The target is a bacterial lipoyl-binding domain-containing protein: MSVKVKSEVVGSVWKCECETGQTVGEGDVLFIIESMKMEIPVEATHAGTVSEVLVKEGESIAEGQLLAVVDPA

The starting binder is a nanobody: EVQLVESGGGLVQPGGSLRLSCAASGFTFWVKRMYWVRQAPGKGLEWVATISGLGSGTYYVDSVKGRFTISRDNAKKSLYLQMNSLRAEDTAVYYCARFRNFSRGGEPDVSEIEYRGQGTLVTVSS

Here is the predicted structure of the unmutated complex.
């Protein structure tokens, strides 16, 4: 089952720390969202391979917006 | 420009302790999983330890478990390796390293090293 990585906050993508094809572990920071002058990390909840990255650095994002898809190991 | 600078190596007797440091610059340190690897004379690179970006996950090669502790200080952009109960087989050049991919258990494919520093020599000898 693919895991959907979503933002819990509205903001902008400050940093994208993952790319398609990269293997990630639970707790790895995949994105940093700038929201109300705070840096909010979005972490992987499961180990797996990043199959899609759907946003770019600088992009404005909505609460609940899909950022990436991770295929569990 | 990514830079990793190791320090703290030296000559110690068996059973002794050393603390290695790594100063990082040129990237967002706190988001990156970091590693210690080592190279004994005449041998290839060997993985030693891994720490997650926020410090919540740590992993060690079996030969150092209970003796070595990896840690980090994200405010100082520094990575550490506390080495206790040192043995002659721990003699090596130690490198602070970054790898792109995670593998279960924390052990990287050492052939896929992304960045490393110049290393710091640890000699454990009577």
């Amino acid at each position: 089952m693919s895991v959907k990585v979503k933002s819990e906050v509205v903001g902008s993508v400050w940093k994208c720390e993952c790319e398609t094809g990269q293997t990630v572990g639970e707790g790895d920071v995949l994105f940093i969202i700038e929201s109300m002058k705070m840096e909010i990390p979005v972490e992987a909840t499961h180990a797996g391979t990043v199959s899609e990255v759907l946003v770019k650095e600088g992009e404005s994002i909505a609460e609940g917006q899909l950022l990436a898809v991770v295929d569990p190991a | 420009e990514v830079q990793l600078v190791e320090s703290g190596g030296g000559l110690v007797q068996p059973g002794g302790s050393l603390r290695l440091s790594c100063a990082a610059s040129g990237f967002t340190f706190w988001v990156k999983r970091m590693y210690w690897v080592r190279q004994a004379p005449g041998k290839g690179l060997e993985w030693v330890a891994t720490i997650s970006g926020l410090g919540s996950g740590t992993y060690y090669v079996d030969s150092v478990k209970g003796r070595f502790t990896i840690s980090r200080d994200n405010a100082k952009k520094s990575l550490y390796l506390q080495m206790n109960s040192l043995r002659a087989e721990d003699t090596a050049v130690y490198y602070c390293a970054r790898f792109r991919n995670f593998s279960r258990g924390g052990e990287p494919d050492v052939s896929e090293i992304e960045y490393r520093g110049q290393g710091t020599l640890v000699t454990v000898s009577s």

The site spans several target strands and loops, with a hydrophobic patch at Val29, Ile32 and Pro41, exposed backbone at Thr23, and acidic side chains including Glu17, Glu19 and Asp28. Numbering is sequential along each chain, not by an antibody scheme. All structures and binding changes here are computed predictions, not laboratory measurements.

## Candidate 1: position 30

The sequence containing methionine in place of Trp30 is predicted to bind more loosely than the parent sequence, meaning the best design so far. This CDR1 tryptophan rests against target Ile32 and Pro41, and the variant cannot be placed reliably. A thin, flexible chain probably replaces the broad ring poorly.

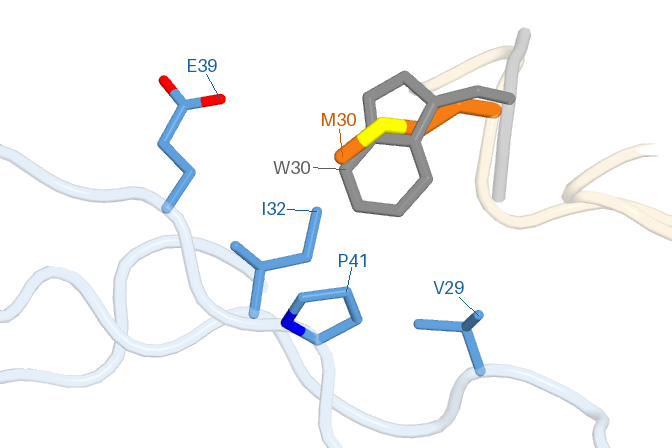
Methionine (orange) in place of Trp30 (gray), with target Val29, Ile32, Glu39 and Pro41 in blue. These views use one predicted model apiece and draw its polar contacts as dashes; the text counts only contacts that most of the models share.

## Candidate 2: positions 33 and 104

If the binder takes on glycine in place of Arg33 and tryptophan in place of Arg104, its engagement will likely be impaired. Arg33 in CDR1 forms a salt bridge with target Asp28, whereas Arg104 in CDR3 only grazes target Ala73. Losing the bridge is the likelier cause, but the edits come together and the new pose is uncertain.

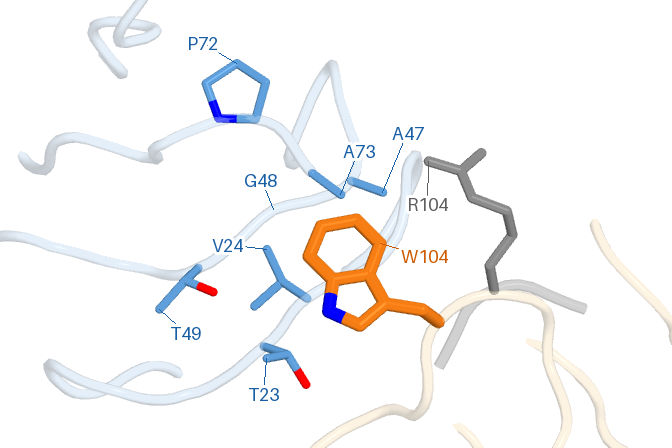
Tryptophan in place of Arg104, overlaid on the parent pose near target Thr23, Val24 and Ala73.

## Candidate 3: positions 104 and 112

Between the parent sequence and a variant with aspartate in place of both Arg104 and Glu112, neither is the better predicted binder. Both CDR3 positions seem peripheral: Arg104 brushes target Ala73, and Glu112 has no lasting contact. The variant's placement is doubtful, however, and the parent stays.

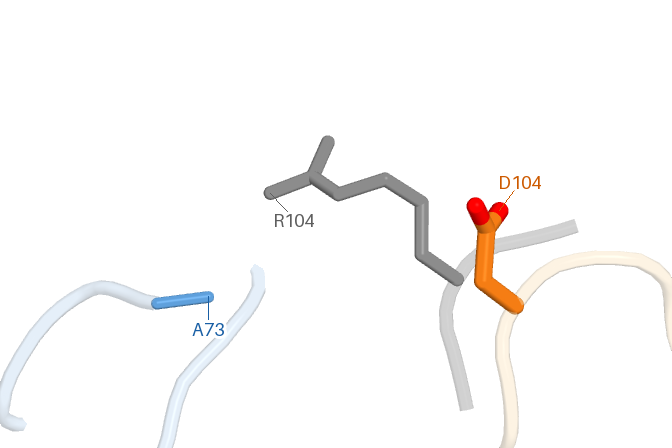
Aspartate in place of Arg104, with target Ala73.

## Candidate 4: positions 30 and 32

Given lysine in place of Trp30 and arginine in place of Lys32, predicted binding drops. No dependable pose shows whether arginine inherits the salt bridge to target Glu17. It does keep the charge, so suspicion falls more on trading a ring for a charged chain beside target Ile32 and Pro41.

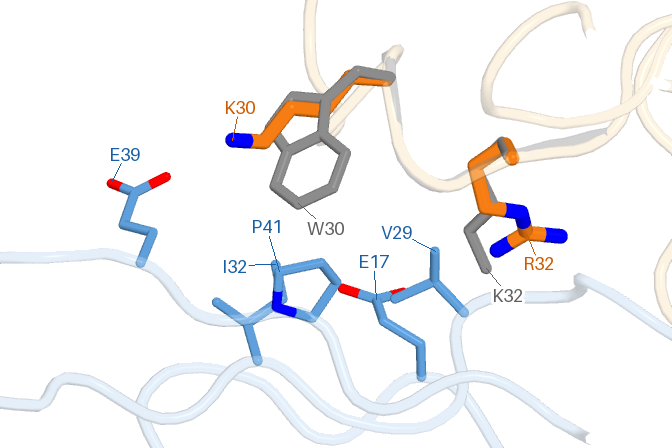
Lysine in place of Trp30 and arginine in place of Lys32, overlaid on the parent pose near target Glu17, Ile32 and Pro41.

## Candidate 5: position 33

Introduced alone, serine in place of Arg33 compromises the computed affinity. The variant's geometry is unresolved, but a short, neutral serine cannot form the salt bridge to target Asp28, which plausibly explains the loss.

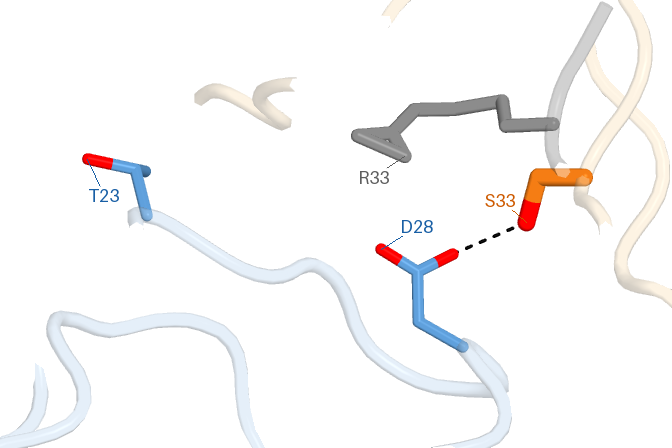
Serine in place of Arg33, with target Thr23 and Asp28.

## Candidate 6: position 100

The sequence containing lysine in place of Arg100 is predicted to bind about as tightly as before. Lysine keeps this CDR3 position's salt bridge to target Glu19 and its packing against target Gln22. A hydrogen bond from its backbone to Gln22 disappears at little apparent cost. The edit is not kept.

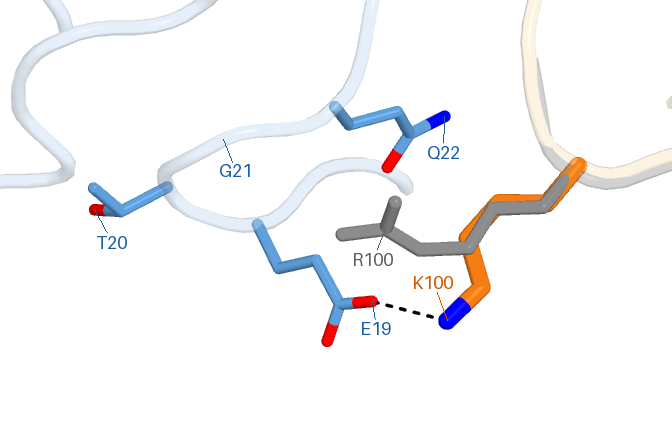
Lysine in place of Arg100, with target Glu19 and Gln22.

## Candidate 7: position 102

With arginine in place of Phe102, engagement will likely suffer. This CDR3 phenylalanine lies against target Val24 and Gly25 while its backbone hydrogen-bonds to that of target Thr23. The variant finds no convincing pose, perhaps because the ring helps seat that backbone pairing.

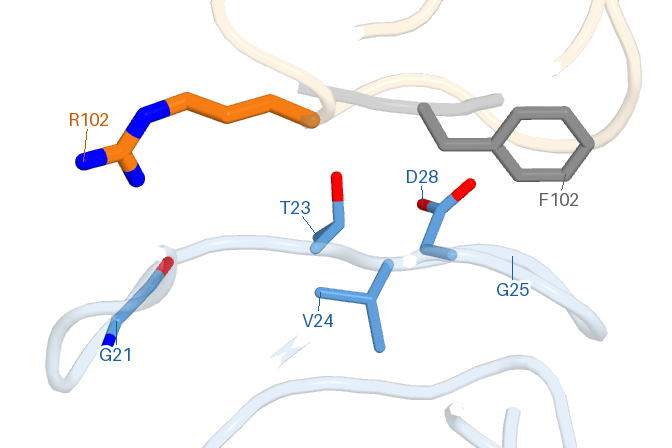
Arginine in place of Phe102, overlaid on the parent pose near target Thr23, Val24 and Gly25.

## Candidate 8: position 57

Of the parent sequence and the variant with isoleucine in place of Gly57, the better predicted binder is the variant. The CDR2 glycine makes no stable contact, while isoleucine reaches target Glu26, presumably covering its nonpolar stem. Binder Phe102 also gains packing against target Ala47. This becomes the parent sequence.

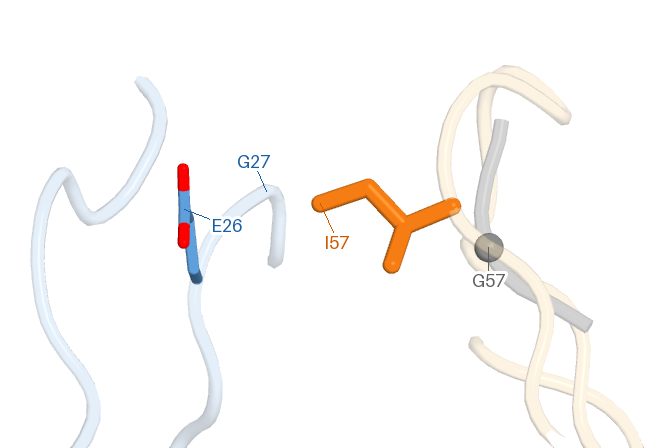
Isoleucine in place of Gly57, with target Glu26 and Gly27.

## Candidate 9: position 101

Given tyrosine in place of Asn101, modelled binding drops sharply. The CDR3 asparagine sits against target Thr23 and hydrogen-bonds to its backbone. The variant has no trustworthy pose, and a bulky ring probably cannot reproduce the small amide's fit.

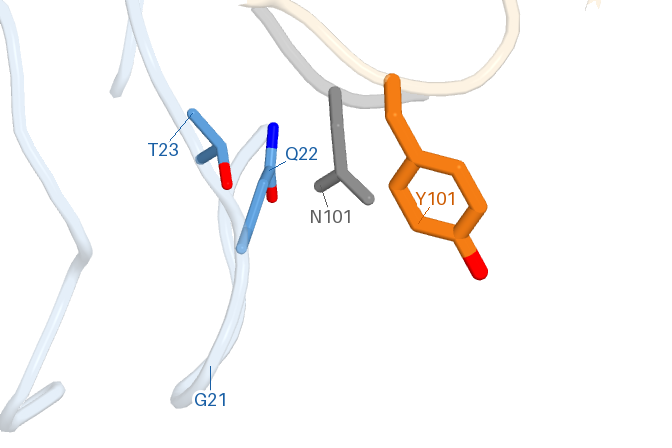
Tyrosine in place of Asn101, with target Gly21, Gln22 and Thr23.

## Candidate 10: positions 28 and 54

Introduced together, leucine in place of Thr28 and arginine in place of Leu54 improve the predicted affinity. In CDR1, threonine hardly reaches target Lys15, while leucine packs against both it and Trp14. In CDR2, a glancing contact with target Glu43 becomes a salt bridge. Either edit could be responsible. Both are carried forward, although binder Val31, Ile57 and Phe102 lose their packing against target Ile32, Glu26 and Ala47, respectively.

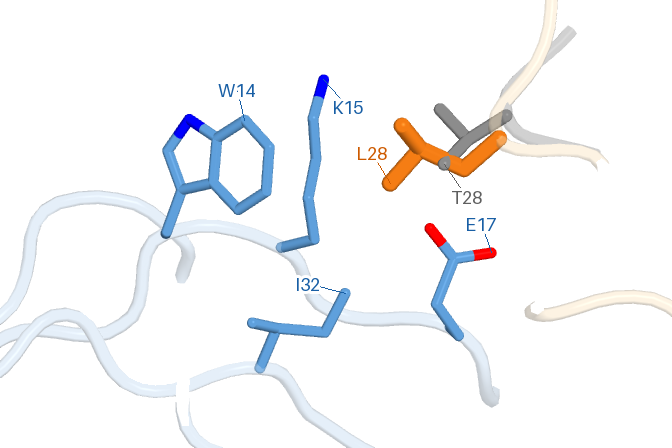
Leucine in place of Thr28, with target Trp14 and Lys15.

## Candidate 11: position 102

The updated sequence with arginine in place of Phe102 is predicted to bind far more loosely than its parent. Again the variant cannot be placed with confidence. The contacts added elsewhere apparently do not make up for losing the ring on target Val24 and Gly25.

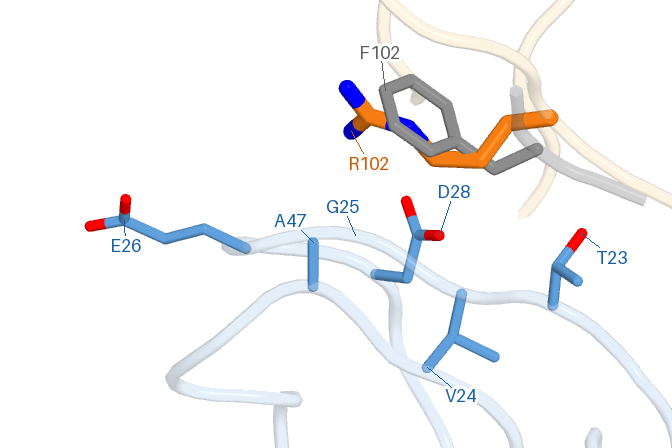
Arginine in place of Phe102, with target Thr23, Val24, Gly25 and Ala47.

## Candidate 12: position 53

If the binder takes on alanine in place of Gly53, its engagement will likely be enhanced. The CDR2 glycine has no consistent contact, and alanine only skims target Gly27 and Val29. Elsewhere, binder Arg54 now packs against target Glu43, while Ile57 and Phe102 regain target Glu26 and Ala47. The methyl group may work by steadying the loop. The edit joins the parent sequence.

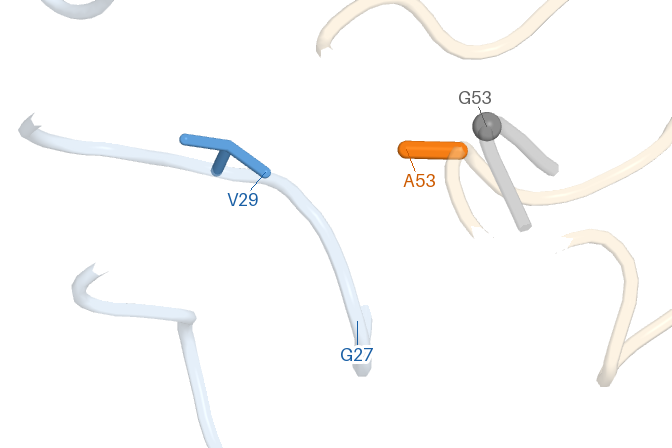
Alanine in place of Gly53, with target Gly27 and Val29.

## Candidate 13: positions 31 and 101

Between the parent sequence and a variant with threonine in place of Val31 and isoleucine in place of Asn101, the parent is by far the better predicted binder. Threonine adds polarity where valine nestles against target Glu17, Val29 and Ile32, and isoleucine cannot make asparagine's side-chain hydrogen bonds to target Thr23. The pose is uncertain, and either edit could do the damage.

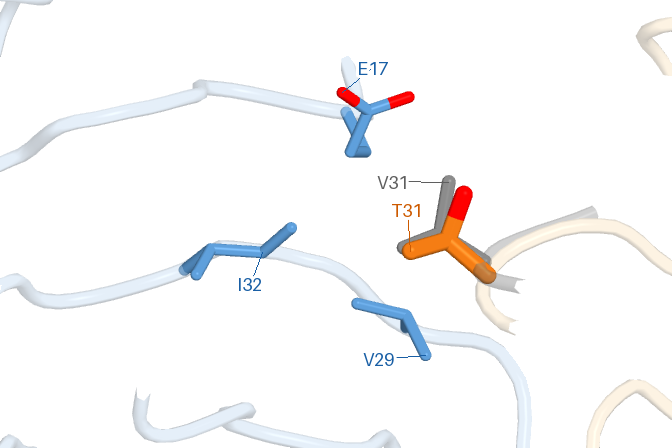
Threonine in place of Val31, with target Glu17, Val29 and Ile32.

## Candidate 14: position 33

Given asparagine in place of Arg33, computed binding falls steeply. No reliable pose emerges, but asparagine, like glycine and serine, lacks the charge and reach of arginine. That points again to the salt bridge with target Asp28.

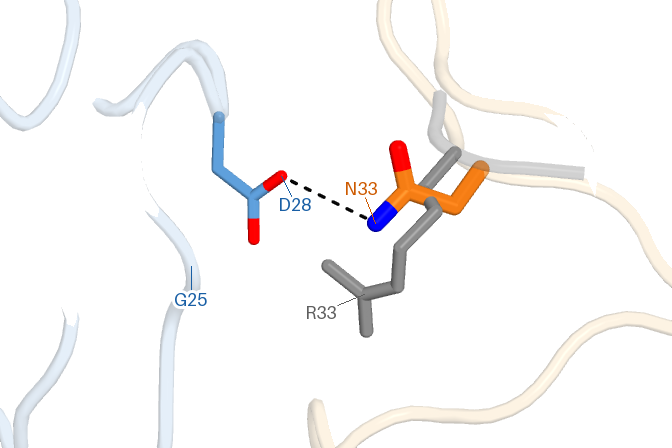
Asparagine in place of Arg33, with target Gly25 and Asp28.

## Candidate 15: position 100

Threonine in place of Arg100 roughly conserves the expected affinity. It gives up the packing and salt bridge with target Glu19 but retains the packing and backbone hydrogen bond with target Gln22. This bridge therefore looks dispensable. The parent sequence keeps arginine.

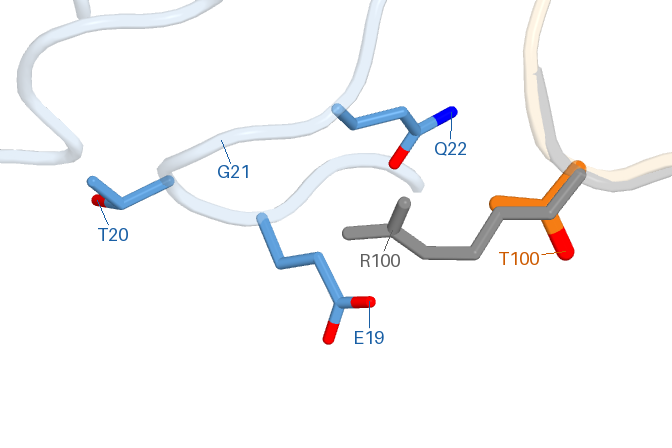
Threonine in place of Arg100, with target Glu19 and Gln22.

## Candidate 16: positions 30 and 100

The sequence containing methionine in place of Trp30 and serine in place of Arg100 is predicted to bind much more loosely. Methionine fails to hold target Ile32 and Pro41. Serine loses target Glu19 and keeps only the backbone hydrogen bond to target Gln22. Since methionine also hurts on its own, it is the likelier cause, though serine may contribute.

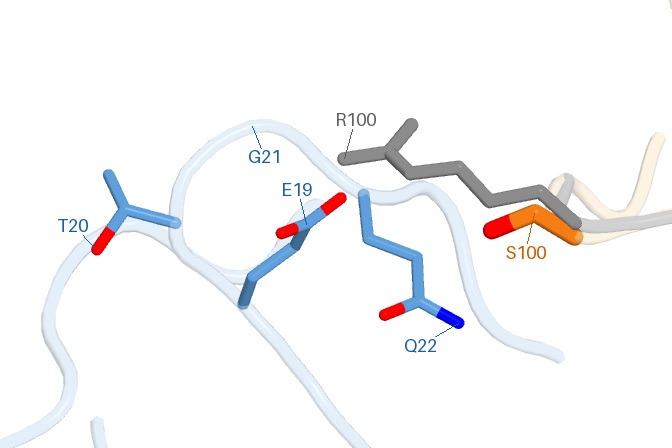
Serine in place of Arg100, with target Glu19 and Gln22.

## What this target wants

The best design is candidate 12, predicted to bind far better than the start and carrying Leu28, Ala53, Arg54 and Ile57: EVQLVESGGGLVQPGGSLRLSCAASGFLFWVKRMYWVRQAPGKGLEWVATISARGSITYYVDSVKGRFTISRDNAKKSLYLQMNSLRAEDTAVYYCARFRNFSRGGEPDVSEIEYRGQGTLVTVSS

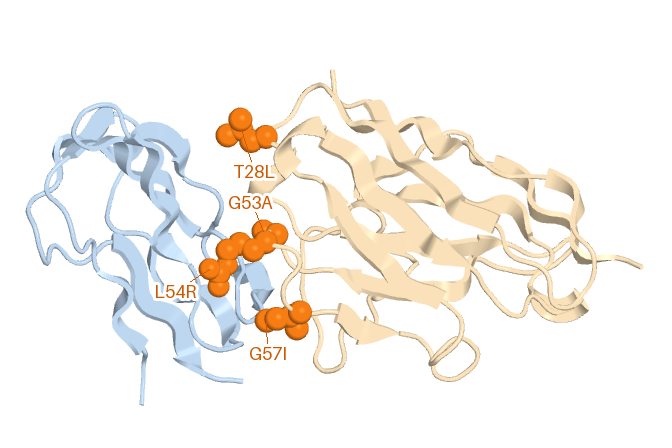
The final complex, with the target pale blue, the binder pale orange and side chains that differ from the start as orange spheres.

The predictions favor keeping four binder anchors: aromatic Trp30 on target Ile32 and Pro41, long, positive Arg33 at target Asp28, the small amide of Asn101 at target Thr23, and aromatic Phe102 over target Val24 and Gly25. Binder Val31 and Lys32 also make contacts, but neither is edited alone.

Around that core, the predictions favor alanine at binder position 53, isoleucine at 57 and, as a pair, hydrophobic Leu28 by target Trp14 with positive Arg54 by target Glu43. Binder position 100 tolerates lysine or threonine, and 104 and 112 appear to matter little. The edits to avoid, on this computed evidence, are those that remove either anchoring ring, shorten and neutralize Arg33, or put a bulky side chain at 101.